# Designing a minibinder against a cysteine-rich CPCC domain protein

A phenylalanine lies in a loop of the target, with a glutamate shortly before it and an aspartate directly after, putting an aromatic ring beside negative charge. The target is a cysteine-rich CPCC domain-containing protein from Alphaproteobacteria, and the sequence used here may be just one domain of it. The binder is an 82-residue minibinder. Every structure and binding effect described here is a computational prediction, not a measurement.

Target sequence: MEDPRQFNIENGQGLLLCPSCGFPGYSDKPAYDERGGIVGTTICSCCLWEPGFDDDQLASVNAGDTILQSLKNYRAKLGTLQLGQGGRDRRPKDFNVERQLSVLFAIAPHVR

Starting binder sequence: NIDTSGLSDEQKEKVEVLMEILLKELKVDKPKAIAILEHIISRLRGEPPKLYVEIDGKEVSVREIKEAAIKAKKLLKEVINQ

In silico complex, binder last:
């Protein structure tokens, strides 16, 4: 049984990482509680992942039966190059999508 | 008004029930209910989220609709699971 709180991923600086692309600070507060994504707390400015929408079959045609499947569907649909194209006003100056995903998967291998 | 083109018949039915929940159960005013449904429909079409939505001709942050959207989806899930 999936525990949605596993998708609240922090780096060593206490910043929440987008569970889709790893963008640090994508949310000011945990986007998932024990019941799933809390709609409306954030939209990732890097890849546009939207907790409560992209992981909810009532709000996304690409959502899977689980948040993990929804994340896999989302990454597959956007492709690697698209993961760096969201809200550019928050993307780091030295953005590197491969490095960002590598950090995400090292911290949270369960979202790969 | 609300354009549901591109949605399946099942999705269209869910949108109709969501509108009823927003207006009748949650008492959301109509312009805000429309904005919530337009966001959901756009996401169901696979479109990227918009950071701003229009309510009463004014552009506001999508955060303004999120609490009501969560409540409406929760109630819809309860209806489906009966």
């Amino acid at each position: 049984m999936e525990d949605p709180r596993q998708f609240n991923i922090e780096n060593g600086q206490g910043l929440l990482l987008c569970p889709s692309c790893g963008f640090p600070g994508y949310s000011d507060k945990p986007a998932y509680d024990e019941r799933g994504g809390i709609v409306g707390t954030t939209i990732c400015s890097c890849c546009l992942w939207e907790p409560g929408f992209d992981d909810d079959q009532l709000a996304s045609v690409n959502a899977g039966d689980t948040i993990l499947q929804s994340l896999k569907n989302y990454r597959a649909k956007l492709g690697t190059l698209q993961l760096g194209q969201g809200g550019r006003d928050r993307r780091p100056k030295d953005f590197n999508v491969e490095r960002q995903l590598s950090v995400l998967f090292a911290i949270a291998p369960h979202v790969r | 008004n609300i354009d549901t083109s591109g949605l399946s018949d099942e999705q269209k039915e869910k949108v109709e029930v969501l509108m009823e929940i927003l207006l009748k159960e949650l008492k959301v005013d109509k312009p805000k209910a429309i904005a919530i449904l337009e966001h959901i429909i756009s996401r169901l079409r696979g479109e990227p989220p918009k950071l701003y939505v229009e309510i009463d001709g004014k552009e506001v942050s999508v955060r303004e609709i999120k609490e009501a959207a969560i409540k409406a989806k929760k109630l819809l899930k309860e209806v489906i699971n009966q």

The phenylalanine is target F53, and its acidic neighbors are E50 and D54. A script chooses the mutations, all of which are in the binder. Each is made on the incumbent, the best design so far, and compared with it. The first incumbent is the starting binder.

Design 1. R43L replaces an arginine in binder helix 2 that forms salt bridges with target E50 and D54 and rests against F53. Swapped into the incumbent, the mutation severely impairs predicted binding. The variant has no reliable pose. Leucine could in principle sit against a ring, but it offers nothing to the surrounding carboxylates, which probably explains the loss.

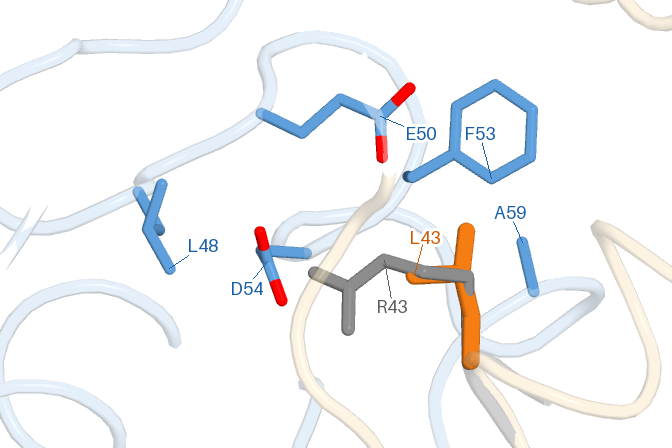
R43L superposed on the incumbent's pose near target E50, F53 and D54, with the old side chain gray, the new one orange and target residues blue. Each close-up shows one of several predicted models, with close polar atoms joined by dashes; the text counts only contacts that most of the models share.

Design 2. K66S shortens a helix 3 lysine that lies against target V39 and pairs with E50. The computed outcome against the incumbent is strongly negative for binding. No trustworthy placement on the target emerges. Serine lacks both lysine's charge and its length, so it presumably cannot reach the glutamate.

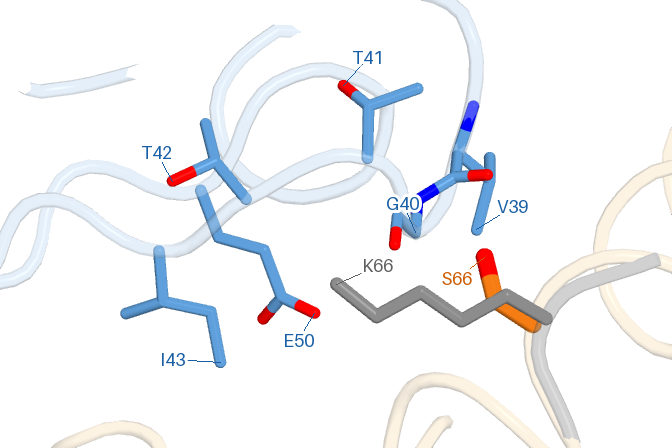
K66S superposed on the incumbent's pose, with target V39, T41, T42 and E50.

Design 3. P49D changes a binder loop proline that nestles against target I43 and L48. The variant's predicted affinity comes out far behind the incumbent's. Its position on the target is uncertain. The loop loses a compact, rigid ring that likely fits this nonpolar patch, and a carboxylate near target E50 and D54 may add repulsion.

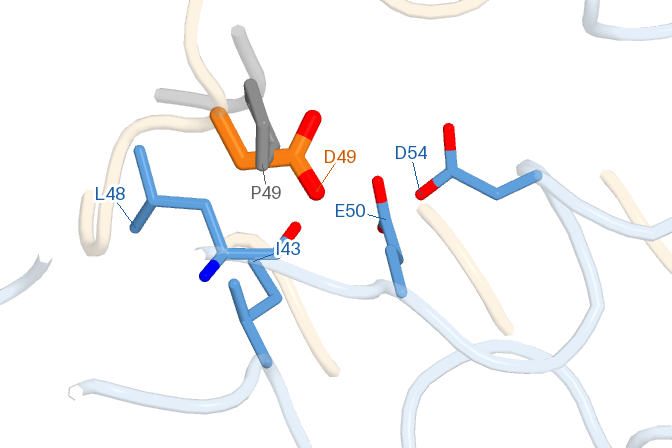
P49D superposed on the incumbent's pose, with target I43, L48, E50 and D54.

Design 4. K74D reverses the charge of a helix 3 lysine that sits near the like charge of target R35. Modelled binding is badly impaired. The complex cannot be placed with confidence, and the original contact does not explain why, since an acid ought to suit a nearby arginine. Aspartate's poor fit in helices, or the target's other acidic residues, may matter more.

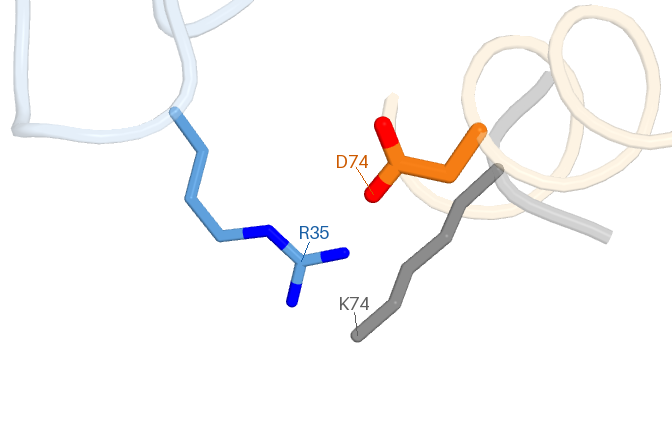
K74D superposed on the incumbent's pose, with target R35.

Design 5. K50L alters a binder loop lysine that only grazes target I43. In the prediction, the mutation seems to hurt binding. The leucine finds no lasting contact with the target, so a hydrophobic side chain earns nothing here. The contacts leave the decline itself unexplained.

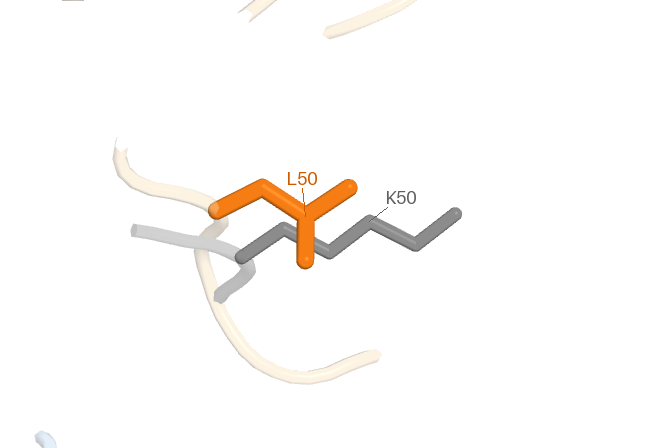
K50L, with no target residue close enough to be drawn.

Design 6. K77E reverses the charge of a helix 3 lysine that forms a salt bridge with target D56 and leans on L58. Introduced into the incumbent, it sharply weakens predicted binding. No dependable pose results. A glutamate would face an aspartate, plausibly turning attraction into repulsion.

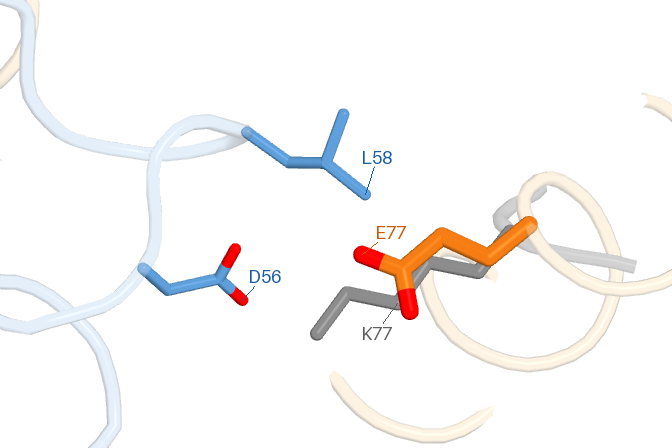
K77E superposed on the incumbent's pose, with target D56 and L58.

Design 7. A69F enlarges a helix 3 alanine that just brushes target F53. Against the incumbent, the computed result is negative for binding. The new ring lies on target V39 and G40, and the binder shifts. Binder K14 leaves target L58, binder H39 leaves F53, and binder K73 loses its hydrogen bond to the G52 backbone. The ring appears too bulky to fit without displacing useful contacts.

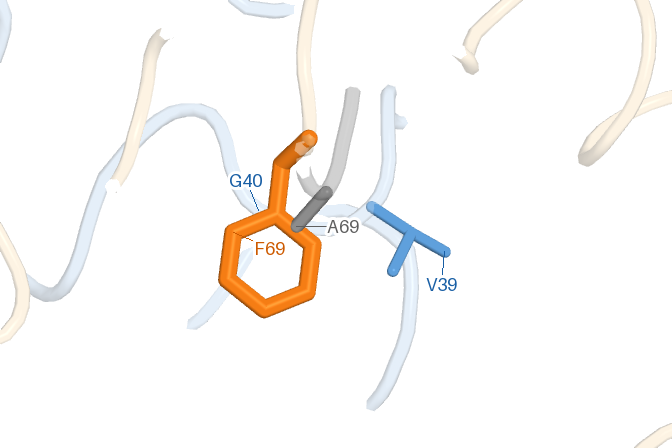
A69F with target V39 and G40, the old binder superposed on the new pose.

Design 8. K73Y replaces a helix 3 lysine that hydrogen-bonds to the backbone of target G52, pairs with D56, and lies against D56, L58 and A59. The variant's predicted affinity comes out ahead of the incumbent's. Tyrosine gives up the polar interactions but keeps L58 and A59 and reaches F53. Elsewhere, binder L51 gains contact with target S45 and L48, and binder Y52 with R88. A broad ring probably covers the nonpolar surface better than a flexible lysine does. K73Y is carried forward in the new incumbent.

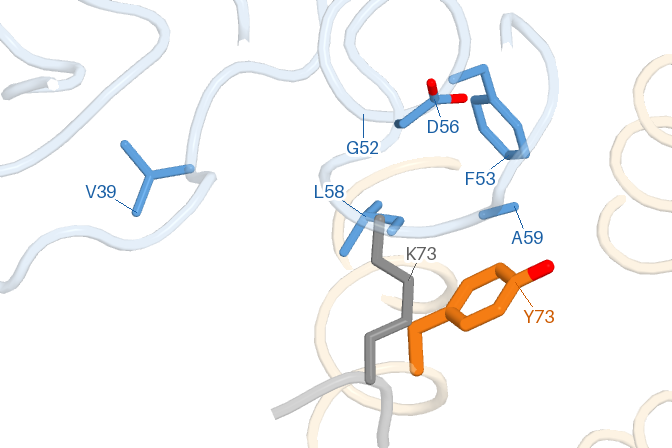
K73Y with target G52, F53, D56, L58 and A59.

Design 9. K66N changes a lysine that now lies along target T41, E50 and F53, hydrogen-bonds to the backbone of T42 and P51, and forms a salt bridge with E50. Predicted binding is greatly impaired. Asparagine instead touches target G40 and T41 and bonds to their backbone, and the pose moves. Binder R63 gains a backbone hydrogen bond to target Y26 and binder Y73 meets V39, but binder H39 loses F53 and binder K74 loses its bond to the I38 backbone. As with serine, a short neutral side chain apparently cannot replace a charge delivered to E50.

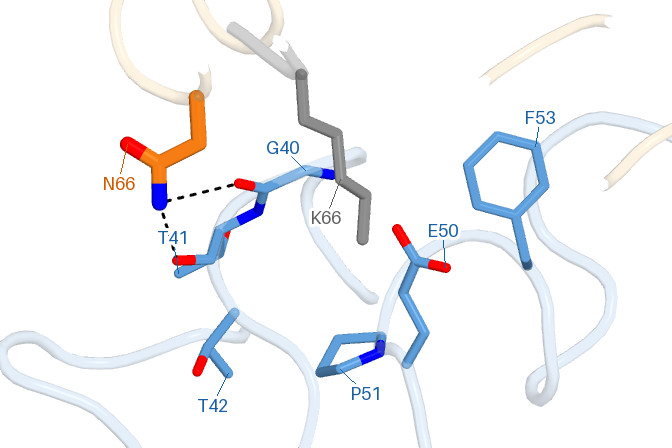
K66N with target G40, T41, T42, E50, P51 and F53.

Design 10. R43H puts histidine in place of the arginine that pairs with target E50 and D54 and rests on F53. The mutation seems to hurt modelled binding. Histidine hydrogen-bonds to E50 and touches E50, F53 and V61, but the salt bridges are gone. Binder H39 also loses target F53, and binder P49 loses I43. A shorter, mostly neutral ring seems to do only part of arginine's job.

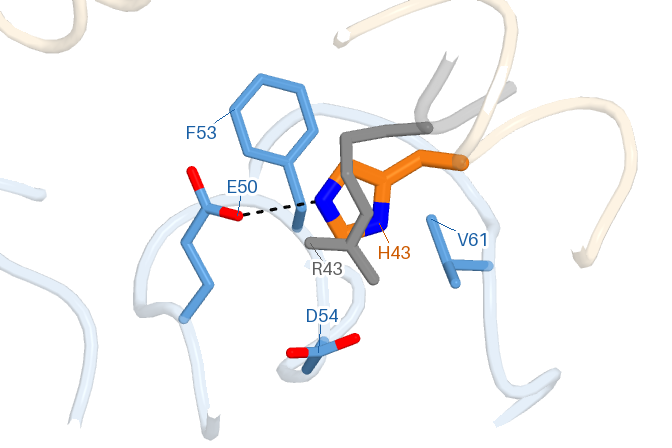
R43H with target E50, F53, D54 and V61.

Design 11. P49L replaces the loop proline, which now contacts target I43, L48 and E50. Placed in the incumbent, the mutation greatly reduces predicted binding. The model gives no convincing pose. Since both aspartate and leucine fare badly, hydrophobicity alone looks insufficient, and proline's shape or its restraint of the backbone is the likelier requirement.

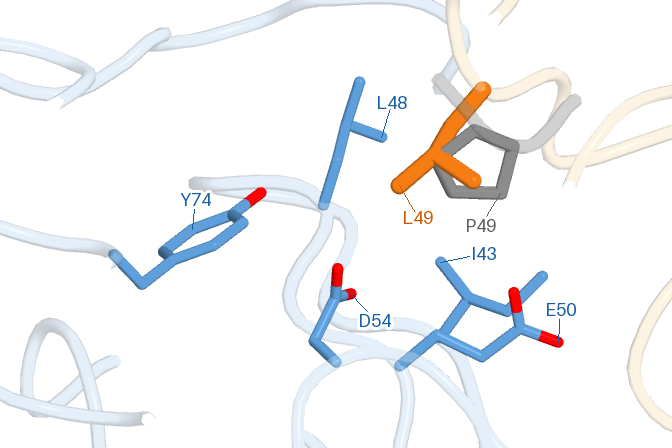
P49L superposed on the incumbent's pose, with target I43, L48, E50 and D54.

Design 12. R43L is made again, this time alongside K73Y, removing the arginine that contacts target E50, D54 and F53. The computed effect relative to the incumbent is heavily negative for binding. The pose is again unresolved. The tyrosine's added packing does not appear to cover for the missing charge.

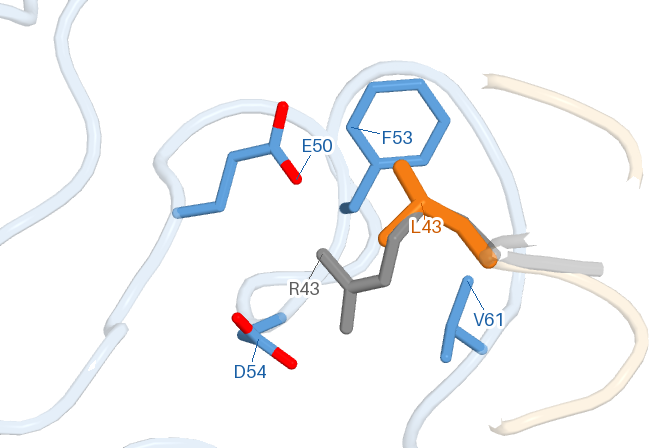
R43L superposed on the incumbent's pose, with target E50, F53, D54 and V61.

Design 13. K77R lengthens a helix 3 lysine that, in this incumbent, makes only glancing contact with target Q57. The variant's expected affinity comes out ahead. Arginine hydrogen-bonds to the Q57 backbone, while target R88 loses its contact with binder Y52 and its salt bridge with binder E59. Arginine keeps the positive charge that glutamate reversed, and its longer reach probably makes the backbone bond possible. The incumbent now carries K73Y/K77R.

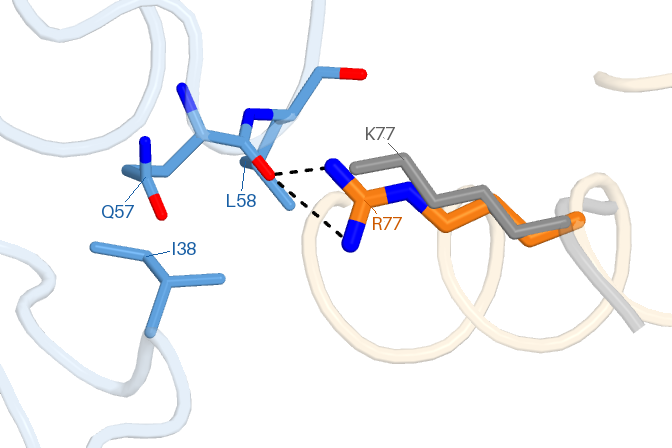
K77R with target I38, Q57 and L58.

Design 14. R43N substitutes a small amide for the arginine that bridges target E50 and D54 beside F53. Computed binding is severely impaired. The binder has no well-defined position. Asparagine can donate hydrogen bonds, but polarity without length or charge seems inadequate at this spot.

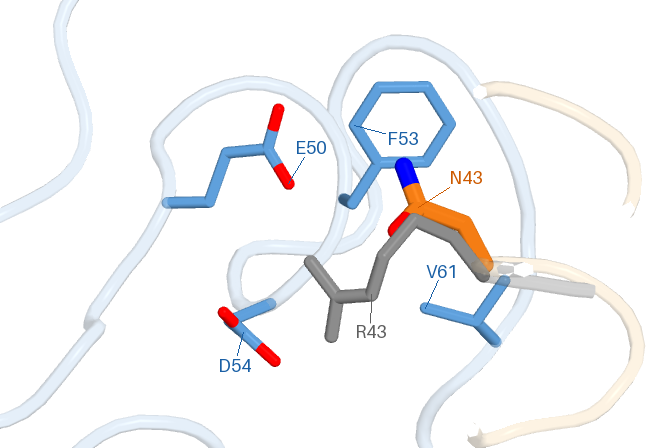
R43N superposed on the incumbent's pose, with target E50, F53, D54 and V61.

Design 15. Y73K restores the original lysine in place of the tyrosine, which lies on target L58 and A59. The mutation seems to hurt predicted binding a great deal. No credible pose is found, although the variant differs from the start only by K77R. This supports the value of the ring and suggests that the benefit of binder R77 depends on having Y73 one helical turn away.

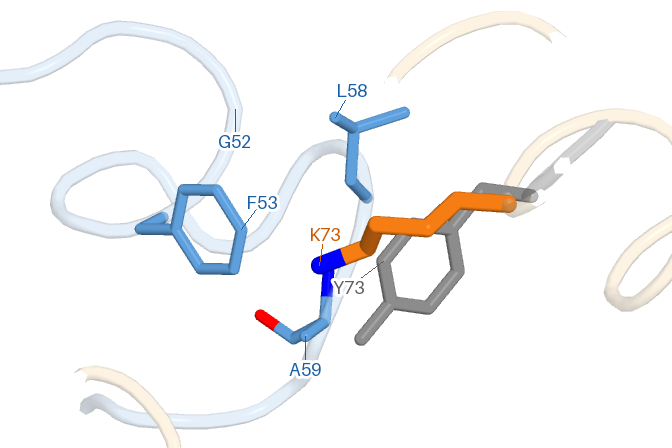
Y73K superposed on the incumbent's pose, with target G52, F53, L58 and A59.

Design 16. Y52F removes the hydroxyl from a tyrosine in binder strand 1 that is in marginal contact with target R90. In the incumbent, this mutation is predicted to impair binding markedly. Phenylalanine settles against target R88, binder I70 trades target V39 for I38, and binder R63 loses T41. These modest rearrangements do not readily account for so large a drop.

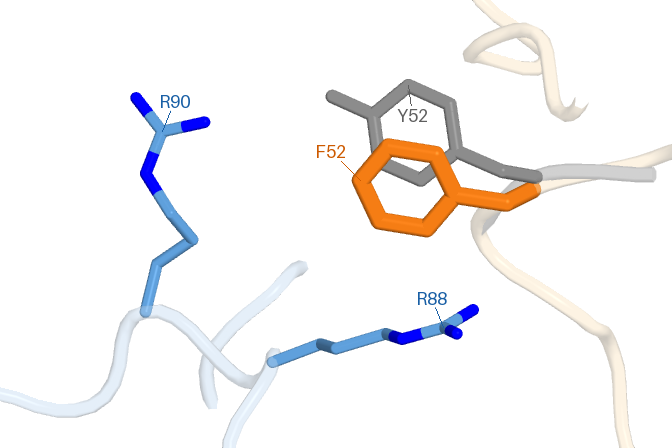
Y52F with target R88 and R90.

Design 17. R43L is now combined with K73Y/K77R, again removing the arginine's links to target E50, D54 and F53. Compared with the incumbent, the computed outcome is strongly negative for binding. The pose remains indeterminate. The same result in every background argues that the helix 3 gains supplement this arginine and cannot replace it.

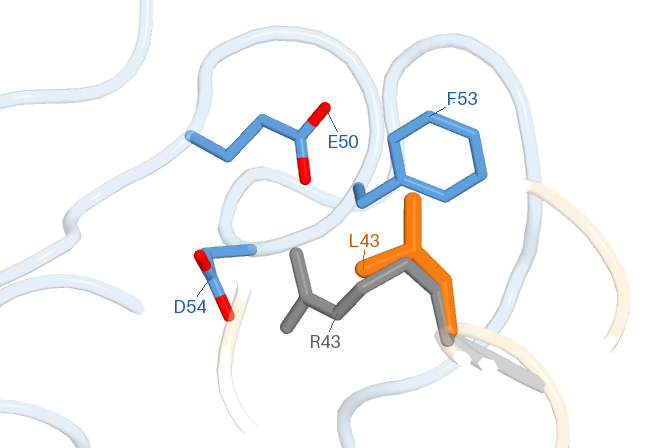
R43L superposed on the incumbent's pose, with target E50, F53 and D54.

Design 18. L51Q makes a polar residue of the binder loop leucine that sits on target I43 and L48. Predicted affinity falls well behind the incumbent's. Glutamine keeps I43 but not L48, and the binder moves. Binder L44 gains target F53, and binder Y52 and E59 regain R88. However, contact is lost between binder H39 and target F53, binder R63 and T41, and binder K66 and the E50 side it had lain against. The leucine probably holds the loop on its nonpolar patch and thereby steadies the whole pose.

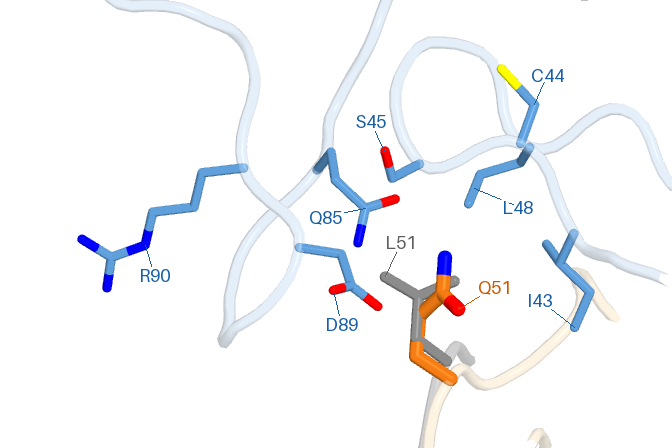
L51Q with target I43, S45, L48 and R90.

Design 19. R43H is tested alongside K73Y/K77R, replacing the arginine that engages target E50, D54 and F53. Modelled binding is substantially impaired. Histidine hydrogen-bonds to E50 and touches E50 and F53, without salt bridges. Binder H39 again loses target F53, and binder P49 loses I43. Binder R63 now touches target I43 and bonds to its backbone, but comes near the like charge of R90. The missing ionic pairing is again the likely cause.

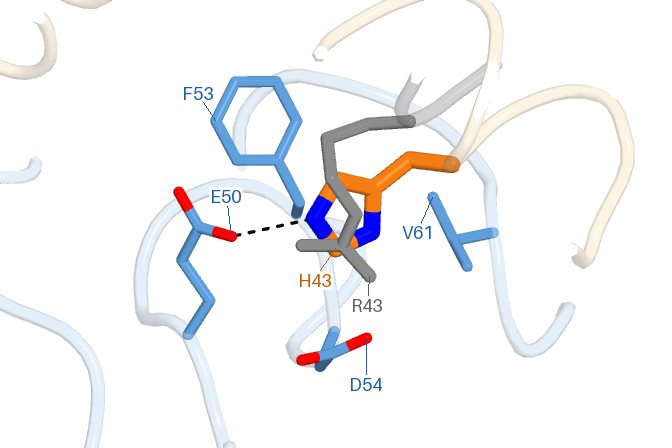
R43H with target E50, F53, D54 and V61.

The best design overall is design 13, K73Y/K77R. Its predicted binding is far better than the start's, and its interface is modelled with confidence.

Final binder sequence: NIDTSGLSDEQKEKVEVLMEILLKELKVDKPKAIAILEHIISRLRGEPPKLYVEIDGKEVSVREIKEAAIKAYKLLREVINQ

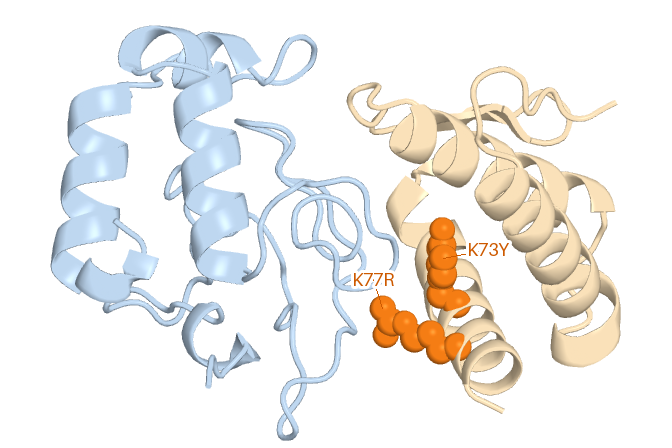
The final complex, with the target pale blue, the binder pale orange and the side chains that differ from the start as orange spheres.

The predictions favor long, positively charged side chains around target E50 and F53. Binder R43 pairs with E50 and D54, while binder K66 pairs with E50 and bonds to the backbone of T42 and P51. Both also lie against F53, and every replacement tried for either is predicted to bind less well. Binder H39 and I40 complete the cover of F53, and binder V62, R63 and I70 contact target I43, T41/T42 and V39/L58 respectively, though none of these is tested by mutation.

On either side, the predictions favor well-fitted nonpolar contact: proline at binder position 49 and leucine at 51 for target I43 and L48, and tyrosine at 73 for target L58 and A59. With that tyrosine present, arginine at 77 is preferred, reaching the target Q57 backbone, and lysine at 74 bonds to the I38 backbone. The models disfavor acids at binder positions 49, 74 and 77, a bulky ring at 69, and short or neutral side chains at 43 and 66. They also favor keeping binder K50 and Y52, for reasons the contacts do not reveal.